# Fitting an antibody to a bacterial DUF3368 domain-containing protein

The surface this antibody covers on the DUF3368 protein combines lysine-rich helices, a leucine and valine patch, an acidic loop and a loop bearing a phenylalanine. Every structure and binding verdict here comes from prediction rather than measurement.

Target: MIIISDTSPLCYLILIDCIDILPQLYGNVIITEAVYQELQAEATPEIVKKWIKNPPNWLIIETINDLSDTELDKLDQGEKEAIILAEEIKADLVILDDKIARNIANKRGLKIIGLLGILGNAAQNNLIDLSTKITELQQTSFFISPKLLNLVRKKFNLE

Starting antibody Fv: VH: QITLKESGPTLVKPTQTLTLTCTFSGFSLSTDLIAVSWIRQPPGKALEWLASITSVGDTDNNPSLKSRLTVTKDTSKNQVVLTMTNMDPVDTATYYCAREGVTENGILPADIWGQGTLVTVSS VL: DIQMTQSPSSLSTSVGDRVTITCRASQDIKPALAWYQQKPGKAPKLLIYAADNLESGVASRFSGSGSGTDFTFTISSLQPEDVATYFCQQNYDEEQTFGQGTKLEIK

A model of the two together, with the target as the first chain:
């Protein structure tokens, strides 16, 4: 299973101390060089920068061969490279949260999942307690409306 | 490409029950974190949210309309159905269905709308 | 329920002018506010979600700001094709309340 991730889902999973669900759900996860650099950026939280200093064996860093795609120019570099690589290697799944990036990826036939979908799947597999992790997520910059929270809990048969 | 289209009667008599169908394509109410909502607009007036149904079948109705509203889905037909009982001339409006998709900001805005259908309630 | 108070109810101004429309929520809705444009006989079109995020294909002269209870929608330089009614909508809870709308016209 070929899975590619953007930056922000990884950051949040590290912040709430559940990044290890990714290898349990998907095995290896691929990021691009742009995503790798964004995880190390000055503004990136220190706990994330500390984590990426010693990347785990399941995190694969890939480079891409062709960056020429004008439709993607309005996306940040991590999102742009994730979509380009996903098309190049025919990824089975791309982890994206940005609405514009998700819309472009979807129009191109890419399969997408967001952070909340990953957390829901992990909870269904008894890897995490969803309520606990949502509470932790709400202590970060991540917002989740009461409506969306209820939808996620019911979609994954959790309350 | 994502589309939604409203269908049903354009003229209803007072006290009758209105049934409108929203037929959509380009997304699935079985697999996504998504909802479909019904919104109406009386001629020259503001938009009023009526009801919504999520991909898990959970429904919410505008409390000011009491229990006049029922929303159901038929996932195999890509349809959502609004039923509104005891219609009155004040319910004359254009009725829209809209998709509510998840964003990175943790909300579900109505991002794609049907063209709307005018329903007139008169004797 | 969450009430949305939009002002002004109507606005008439000139091409090239800066347009400002405000929306106030009766309680803290965080960033959960959307702005819509509706032209006569057409369905509403999403312009801005989560207070300040521009929807795909929307011109950069449109912008939004605010958080909590007070939100602002701006057209930096009015164009003839921007004649429409504009609505805000809260996306915080299930009821998704709309503002009453602002009818924008050119003098």
């Amino acid at each position: 299973m070929i899975i590619i991730s953007d930056t922000s889902p990884l950051c949040y999973l590290i912040l709430i101390d559940c990044i290890d669900i990714l290898p349990q759900l998907y095995g290896n996860v691929i990021i691009t060089e742009a995503v790798y650099q964004e995880l190390q950026a000055e503004a990136t939280p220190e706990i994330v920068k500390k984590w990426i200093k010693n990347p785990p064996n399941w995190l694969i860093i890939e480079t891409i061969n062709d960056l020429s795609d004008t439709e993607l120019d309005k996306l940040d570099q991590g999102e742009k490279e994730a979509i380009i690589l996903a098309e190049e290697i025919k990824a089975d799944l791309v982890i994206l949260d940005d609405k514009i990036a998700r819309n472009i990826a979807n129009k191109r036939g890419l399969k997408i999942i967001g952070l909340l979908g990953i957390l829901g799947n992990a909870a269904q597999n008894n890897l995490i307690d969803l309520s606990t992790k949502i509470t932790e997520l709400q202590q970060t910059s991540f917002f989740i409306s009461p409506k969306l929270l209820n939808l996620v809990r019911k979609k994954f048969n959790l309350e | 490409q994502i589309t939604l289209k409203e269908s049903g009667p354009t003229l209803v008599k007072p006290t009758q029950t209105l049934t409108l169908t929203c037929t959509f394509s380009g997304f699935s109410l079985s697999t996504d974190l998504i909802a479909v909502s019904w919104i109406r607009q009386p001629p020259g007036k503001a938009l009023e949210w009526l009801a919504s149904i999520t991909s898990v079948g959970d429904t919410d109705n505008n409390p000011s309309l009491k229990s006049r509203l029922t929303v159901t889905k038929d996932t195999s037909k890509n349809q959502v159905v609004l039923t509104m009982t005891n219609m009155d001339p004040v319910d004359t409006a254009t009725y829209y269905c809209a998709r509510e998709g998840v964003t990175e900001n943790g909300i579900l805005p109505a991002d794609i709308w049907g063209q709307g259908t005018l329903v007139t309630v008169s004797s | 329920d969450i009430q949305m108070t939009q002002s002004p109810s109507s606005l008439s101004t000139s091409v090239g002018d800066r347009v400002t429309i405000t929306c106030r929520a009766s309680q803290d809705i965080k960033p959960a506010l959307a702005w819509y444009q509706q032209k006569p006989g057409k369905a509403p079109k999403l312009l801005i979600y989560a207070a300040d995020n521009l929807e795909s294909g929307v011109a950069s002269r449109f912008s939004g700001s605010g958080s909590g209870t007070d939100f602002t929608f701006t057209i930096s330089s009015l164009q003839p094709e921007d004649v429409a009614t504009y609505f805000c909508q809260q996306n915080y809870d299930e009821e998704q309340t709309f503002g009453q709308g602002t009818k924008l016209e050119i003098k």

HC and LC mark the antibody's heavy and light chains, each numbered sequentially, and the CDRs are their binding loops. Residues without a chain label belong to the target.

## HC p.Val56Asp, LC p.Asn91Tyr, LC p.Glu94Tyr

Q: HC Val56 in CDR-H2 rests against Leu151, Lys154 and Lys155. In CDR-L3, LC Asn91 grazes Ser145 and LC Glu94 meets Lys147. Where does this mutant land relative to the start?

A: Far below it, with no reliable pose predicted. Placing a charge beside Leu151 may hurt, but any of the mutations could be responsible.

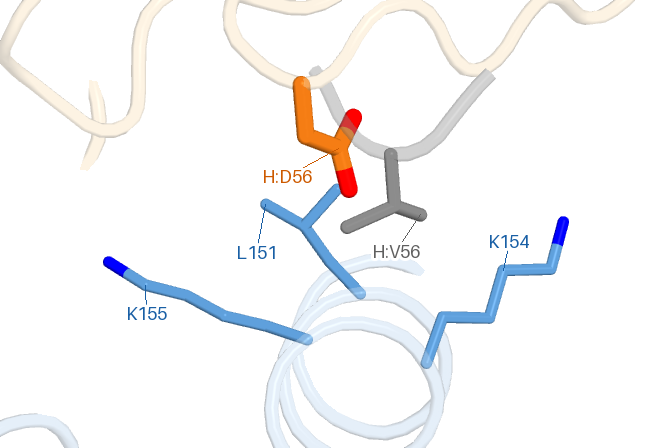
HC p.Val56Asp beside Leu151, Lys154 and Lys155, with the old side chain gray, the new one orange and target residues blue. Each close-up shows one of several predicted models, with close polar atoms joined by dashes; the text follows the consensus of the predictions, so the two can differ.

## HC p.Ser30Asp, LC p.Lys30Tyr

Q: HC Ser30 in CDR-H1 brushes Lys155, and LC Lys30 in CDR-L1 lies against Phe143. Would these swaps be an upgrade?

A: Yes, a predicted upgrade, and this becomes the current lead. Both new residues only skim those same partners, so contacts explain little. A more negative antibody may suit this lysine-rich surface.

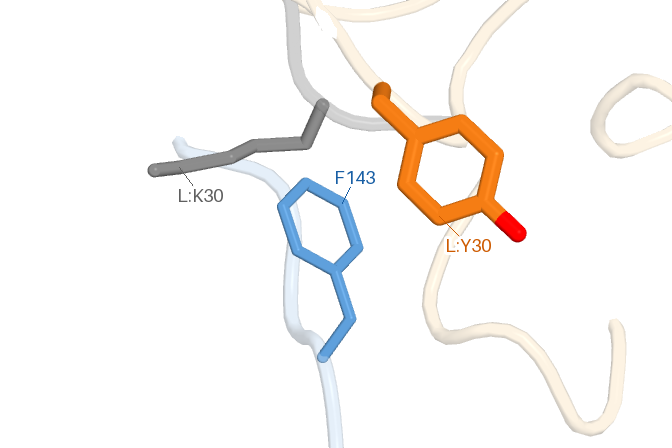
LC p.Lys30Tyr beside Phe143.

## HC p.Val56Asp, HC p.Gly106Ser, HC p.Leu108Tyr

Q: HC Val56 touches Leu151, Lys154 and Lys155. In CDR-H3, HC Gly106 hydrogen-bonds to Ser145, and HC Leu108 contacts Lys147 and Leu148. Do these mutations improve binding, or are they a liability?

A: They are a large predicted liability. The pose shifts, the aspartate disengages, the serine loses Ser145, and the tyrosine bonds to the Asp97 and Lys99 backbones. CDR-H3 may lack room for the larger residues.

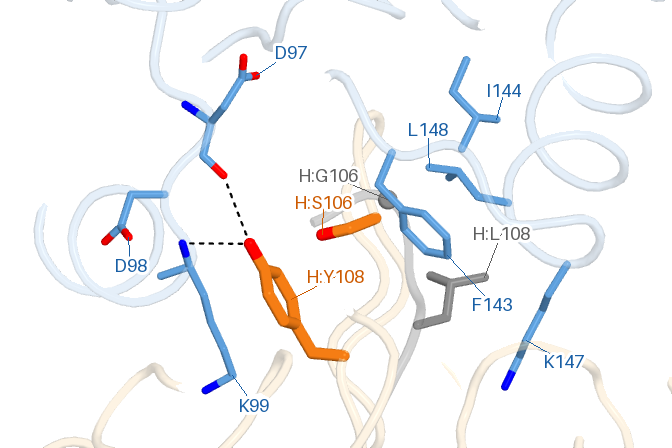
HC p.Leu108Tyr and HC p.Gly106Ser with Asp97, Lys99, Lys147 and Leu148.

## HC p.Thr54Asp, LC p.Tyr30Lys, LC p.Pro31Asn

Q: HC Thr54 in CDR-H2 sits on Leu151, while LC Tyr30 grazes Phe143 and LC Pro31 presses against it. How do these mutations alter the interaction?

A: The modelled interaction is greatly diminished. The aspartate keeps Leu151, but both LC positions release Phe143, probably leaving its ring less covered.

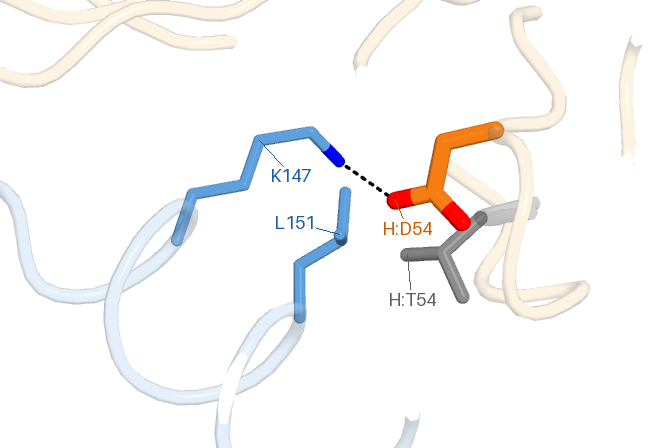
HC p.Thr54Asp with Lys147 and Leu151.

## HC p.Gly106Asn, LC p.Pro31Leu

Q: HC Gly106 holds Ser145 through its backbone, and LC Pro31 meets Phe143. Where does this mutant land relative to the current lead?

A: Far below it in predicted binding. In a shifted pose, the leucine misses Phe143. The asparagine bonds to Ser145 without the backbone pairing, which suggests that the bond's geometry matters.

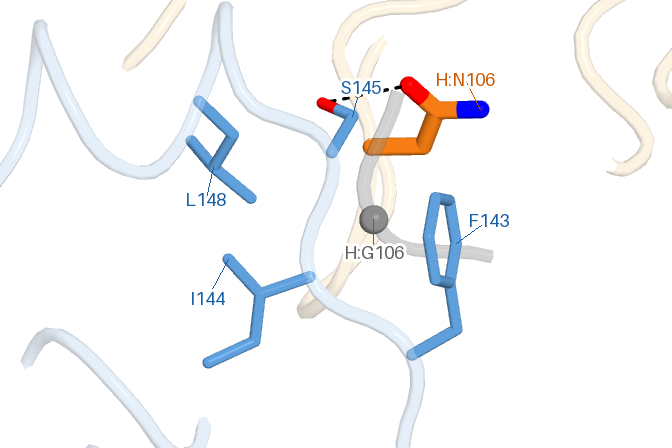
HC p.Gly106Asn with Phe143, Ile144, Ser145 and Leu148.

## HC p.Val102Gly, HC p.Asn105Pro, LC p.Tyr30Met

Q: In CDR-H3, HC Val102 leans on Leu148 and HC Asn105 brushes Phe143, as does LC Tyr30. Would replacing them be an upgrade?

A: No, a steep predicted downgrade. The glycine only grazes Lys99, the proline skims Phe142 and Phe143, and the methionine finds no lasting partner. Lost hydrophobic contact with Leu148 is one plausible cost.

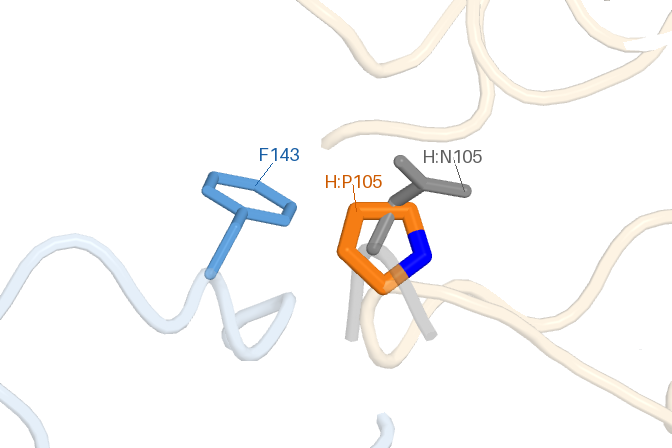
HC p.Asn105Pro beside Phe143.

## HC p.Leu33Phe, HC p.Val56Leu, HC p.Gly106Asn

Q: HC Leu33 in CDR-H1 covers Leu151 and Val152, HC Val56 meets Leu151, Lys154 and Lys155, and HC Gly106 bonds to Ser145. Does enlarging them help or hurt?

A: It is predicted to hurt badly. The phenylalanine adds Leu148, but the leucine drops Lys154 and the asparagine merely brushes Ser145 and its neighbours. Added bulk apparently cannot replace the hydrogen bonds.

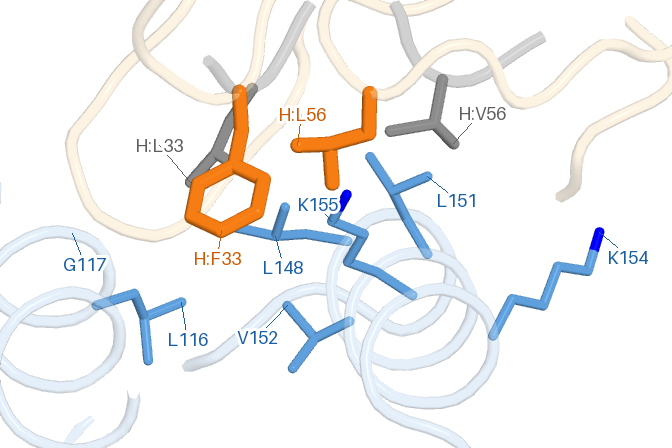
HC p.Leu33Phe and HC p.Val56Leu with Leu148, Leu151, Val152, Lys154 and Lys155.

## HC p.Asn105Pro, LC p.Pro31Tyr

Q: HC Asn105 skims Phe143, and LC Pro31 rests on it. What do these mutations do to the interaction?

A: They sharply weaken it in the model. The new proline still skims Phe143, the tyrosine makes no stable contact, and HC Glu104 loses its bond to Lys99. Proline's rigid backbone may distort CDR-H3.

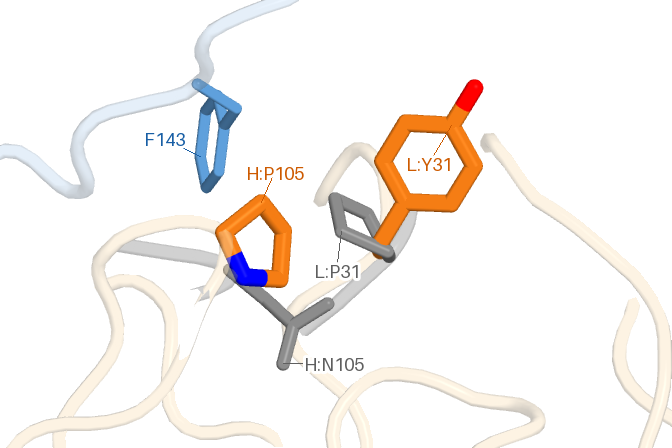
LC p.Pro31Tyr and HC p.Asn105Pro around Phe143.

## HC p.Asp60Tyr, LC p.Asn53Ser

Q: Neither HC Asp60 in CDR-H2 nor LC Asn53 in CDR-L2 consistently reaches the target. Where does this mutant land?

A: Below the current lead, by prediction. The serine stays unengaged, while the tyrosine meets Lys147 and bonds to Asn150. Losses elsewhere, including a bond from HC Gly106 to Ser145, may outweigh those gains.

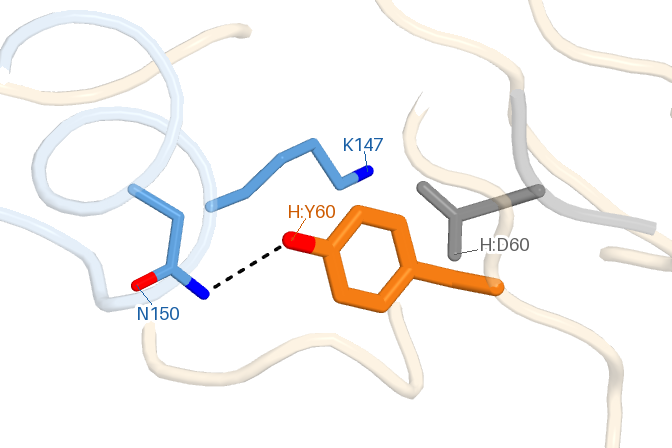
HC p.Asp60Tyr with Lys147 and Asn150.

## HC p.Ile34Val, HC p.Thr103Leu, LC p.Pro31Phe

Q: HC Ile34 in CDR-H1 grazes Leu151, HC Thr103 in CDR-H3 contacts Lys99, and LC Pro31 meets Phe143. Would these swaps be an upgrade?

A: No, a large computed downgrade. Each new residue keeps its predecessor's partner, so the contacts leave this result unexplained.

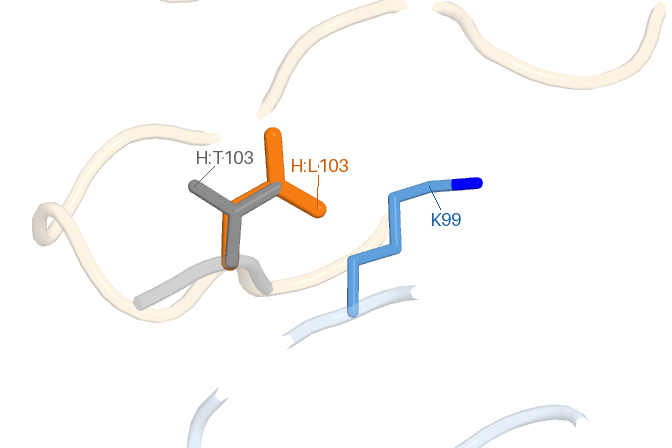
HC p.Thr103Leu beside Lys99.

## HC p.Glu104Tyr, LC p.Glu94Asp

Q: HC Glu104 in CDR-H3 bonds to the Asp97 and Lys99 backbones, despite sitting against negatively charged Asp98. LC Glu94 touches Lys147. Is this pair an improvement or a liability?

A: A severe predicted liability, with no dependable pose to inspect. Tyrosine may fit the acidic loop poorly, or the shorter aspartate may fall short of Lys147.

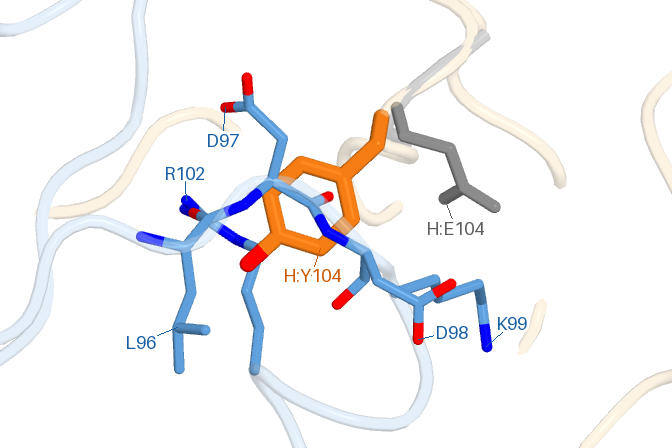
HC p.Glu104Tyr laid onto the earlier design's pose, near Asp97, Asp98 and Lys99.

## LC p.Ser56Ile, LC p.Tyr92Arg

Q: LC Ser56 in CDR-L2 touches Ile100, and LC Tyr92 in CDR-L3 spans Phe143 and Pro146. How does the interaction change?

A: It is predicted to weaken. The isoleucine keeps Ile100, while the arginine keeps Phe143 but loses Pro146. An aromatic ring probably suits that nonpolar pair better.

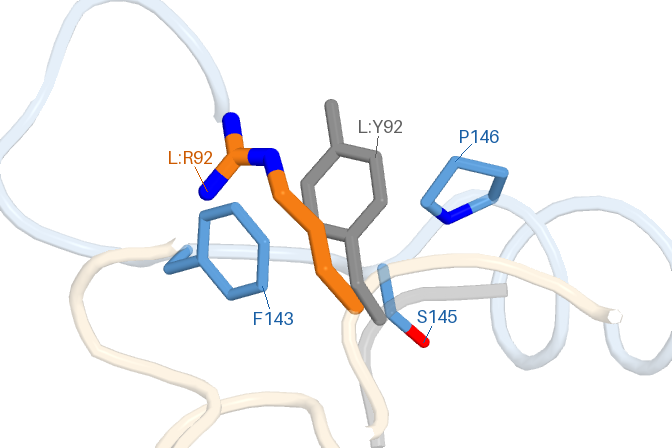
LC p.Tyr92Arg with Phe143, Ser145 and Pro146.

## HC p.Leu33Phe, HC p.Gly106Ser

Q: HC Leu33 covers Leu151 and Val152, and HC Gly106 pairs with Ser145. Where does this mutant land relative to the current lead?

A: Far below it, as computed. The phenylalanine trades Val152 for Lys155, and the serine only brushes Leu148. Losing the Ser145 bonds is again a likely cost.

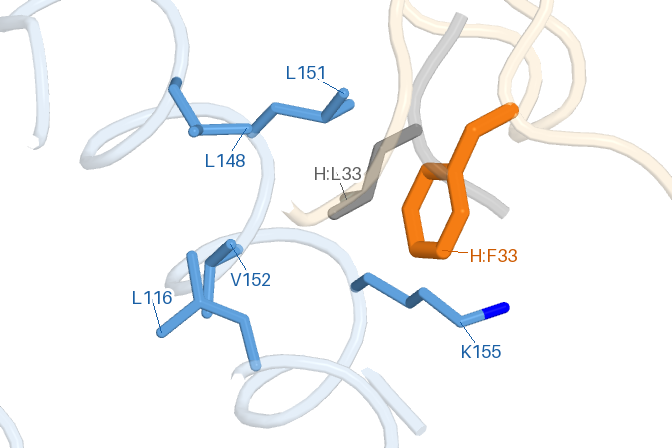
HC p.Leu33Phe with Leu151, Val152 and Lys155.

## HC p.Ala35Leu, LC p.Pro31His

Q: HC Ala35 in CDR-H1 has no regular partner, and LC Pro31 rests on Phe143. Would swapping them be an upgrade?

A: Yes, a predicted upgrade, and both mutations enter the current lead. The leucine reaches Leu151 and the histidine keeps Phe143. HC Asp32 gains a salt bridge to Arg102 and contacts with Ile113 and Gly114, while HC Val56 releases Leu151 and Lys154, and HC Asp58 loses its salt bridge to Lys154. A closer CDR-H1 fit may explain the gain, though neither mutation is tested alone.

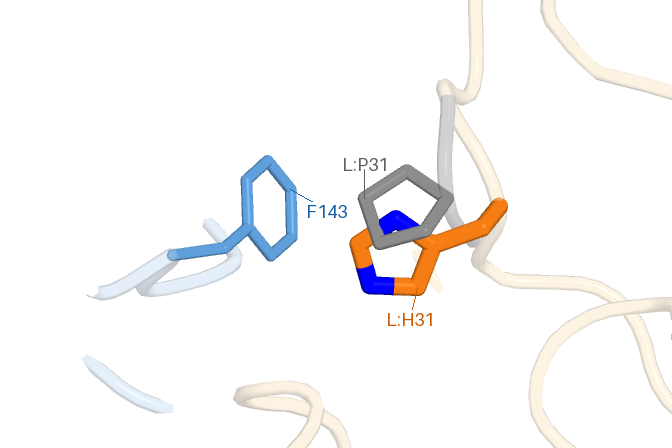
LC p.Pro31His beside Phe143.

## HC p.Thr31Asp, HC p.Thr54Asn, HC p.Gly101Val

Q: HC Thr31 in CDR-H1 now touches Ile112, HC Thr54 meets Leu151, and HC Gly101 in CDR-H3 lacks a stable contact. Do these mutations help or hurt?

A: They improve predicted binding and join the current lead. The aspartate grazes Asn106 and Lys155, the asparagine keeps Leu151, and the valine settles against Lys99. HC Asp32 also adds a hydrogen bond to Arg102. Extra packing and complementary charge may both contribute.

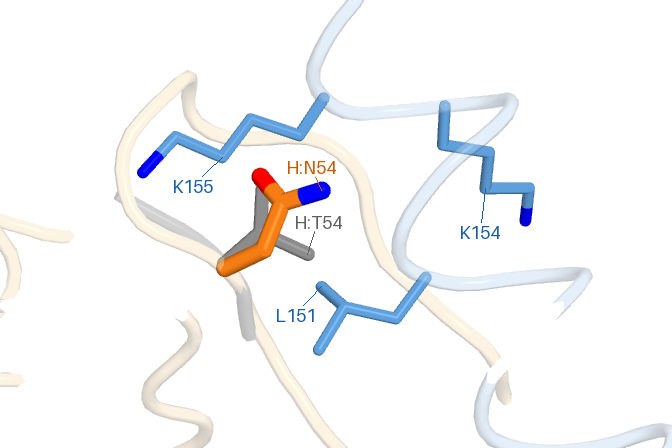
HC p.Thr54Asn with Leu151, Lys154 and Lys155.

## HC p.Gly106Ser, LC p.Gln96Met

Q: HC Gly106 hydrogen-bonds to Ser145, and LC Gln96 in CDR-L3 to Lys147. How do these mutations alter the interaction?

A: The predicted interaction is greatly diminished. Those bonds fade to glancing contacts, the pose moves, and HC Asp32 leaves Arg102. Serine may disturb the loop, and methionine lacks glutamine's hydrogen-bonding amide.

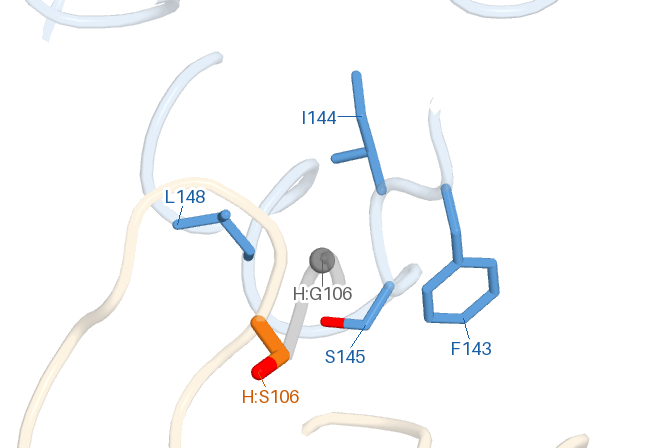
HC p.Gly106Ser with Phe143, Ile144, Ser145 and Leu148.

## What this target wants

The best design, predicted to bind far better than the start, carries HC p.Ser30Asp, HC p.Thr31Asp, HC p.Ala35Leu, HC p.Thr54Asn, HC p.Gly101Val, LC p.Lys30Tyr and LC p.Pro31His.

Final antibody Fv: VH: QITLKESGPTLVKPTQTLTLTCTFSGFSLDDDLILVSWIRQPPGKALEWLASINSVGDTDNNPSLKSRLTVTKDTSKNQVVLTMTNMDPVDTATYYCAREVVTENGILPADIWGQGTLVTVSS VL: DIQMTQSPSSLSTSVGDRVTITCRASQDIYHALAWYQQKPGKAPKLLIYAADNLESGVASRFSGSGSGTDFTFTISSLQPEDVATYFCQQNYDEEQTFGQGTKLEIK

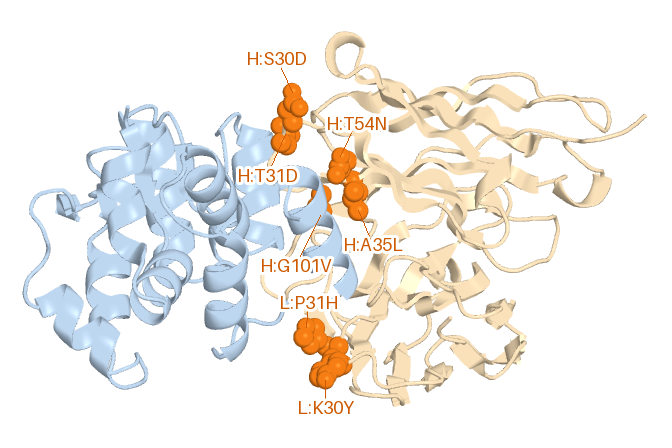
The final complex, with the target pale blue, the antibody pale orange and side chains that differ from the start as orange spheres.

The predictions favor a CDR-H3 anchored by HC Glu104 at Asp97 and Lys99, and by HC Gly106 at Ser145. They favor aliphatic side chains at HC 33, 35, 102 and 108 over the patch around Leu148 and Leu151, and rings at LC 30, 31 and 92 around Phe143. Acidic residues meet the target's positive charges: HC Asp32 at Arg102, HC Asp60 at Lys154, HC Glu100 at Lys147, and HC Asp111 and LC Glu55 at Lys99.

Because the mutations come in groups, blame for any one is uncertain. Still, every mutant replacing HC Gly106 fares far worse in prediction, as do those with HC Asp56, HC Phe33 or HC Pro105. At LC 31, a ring alone is no guarantee: the favored designs carry proline or histidine, while tyrosine and phenylalanine appear only in disfavored ones.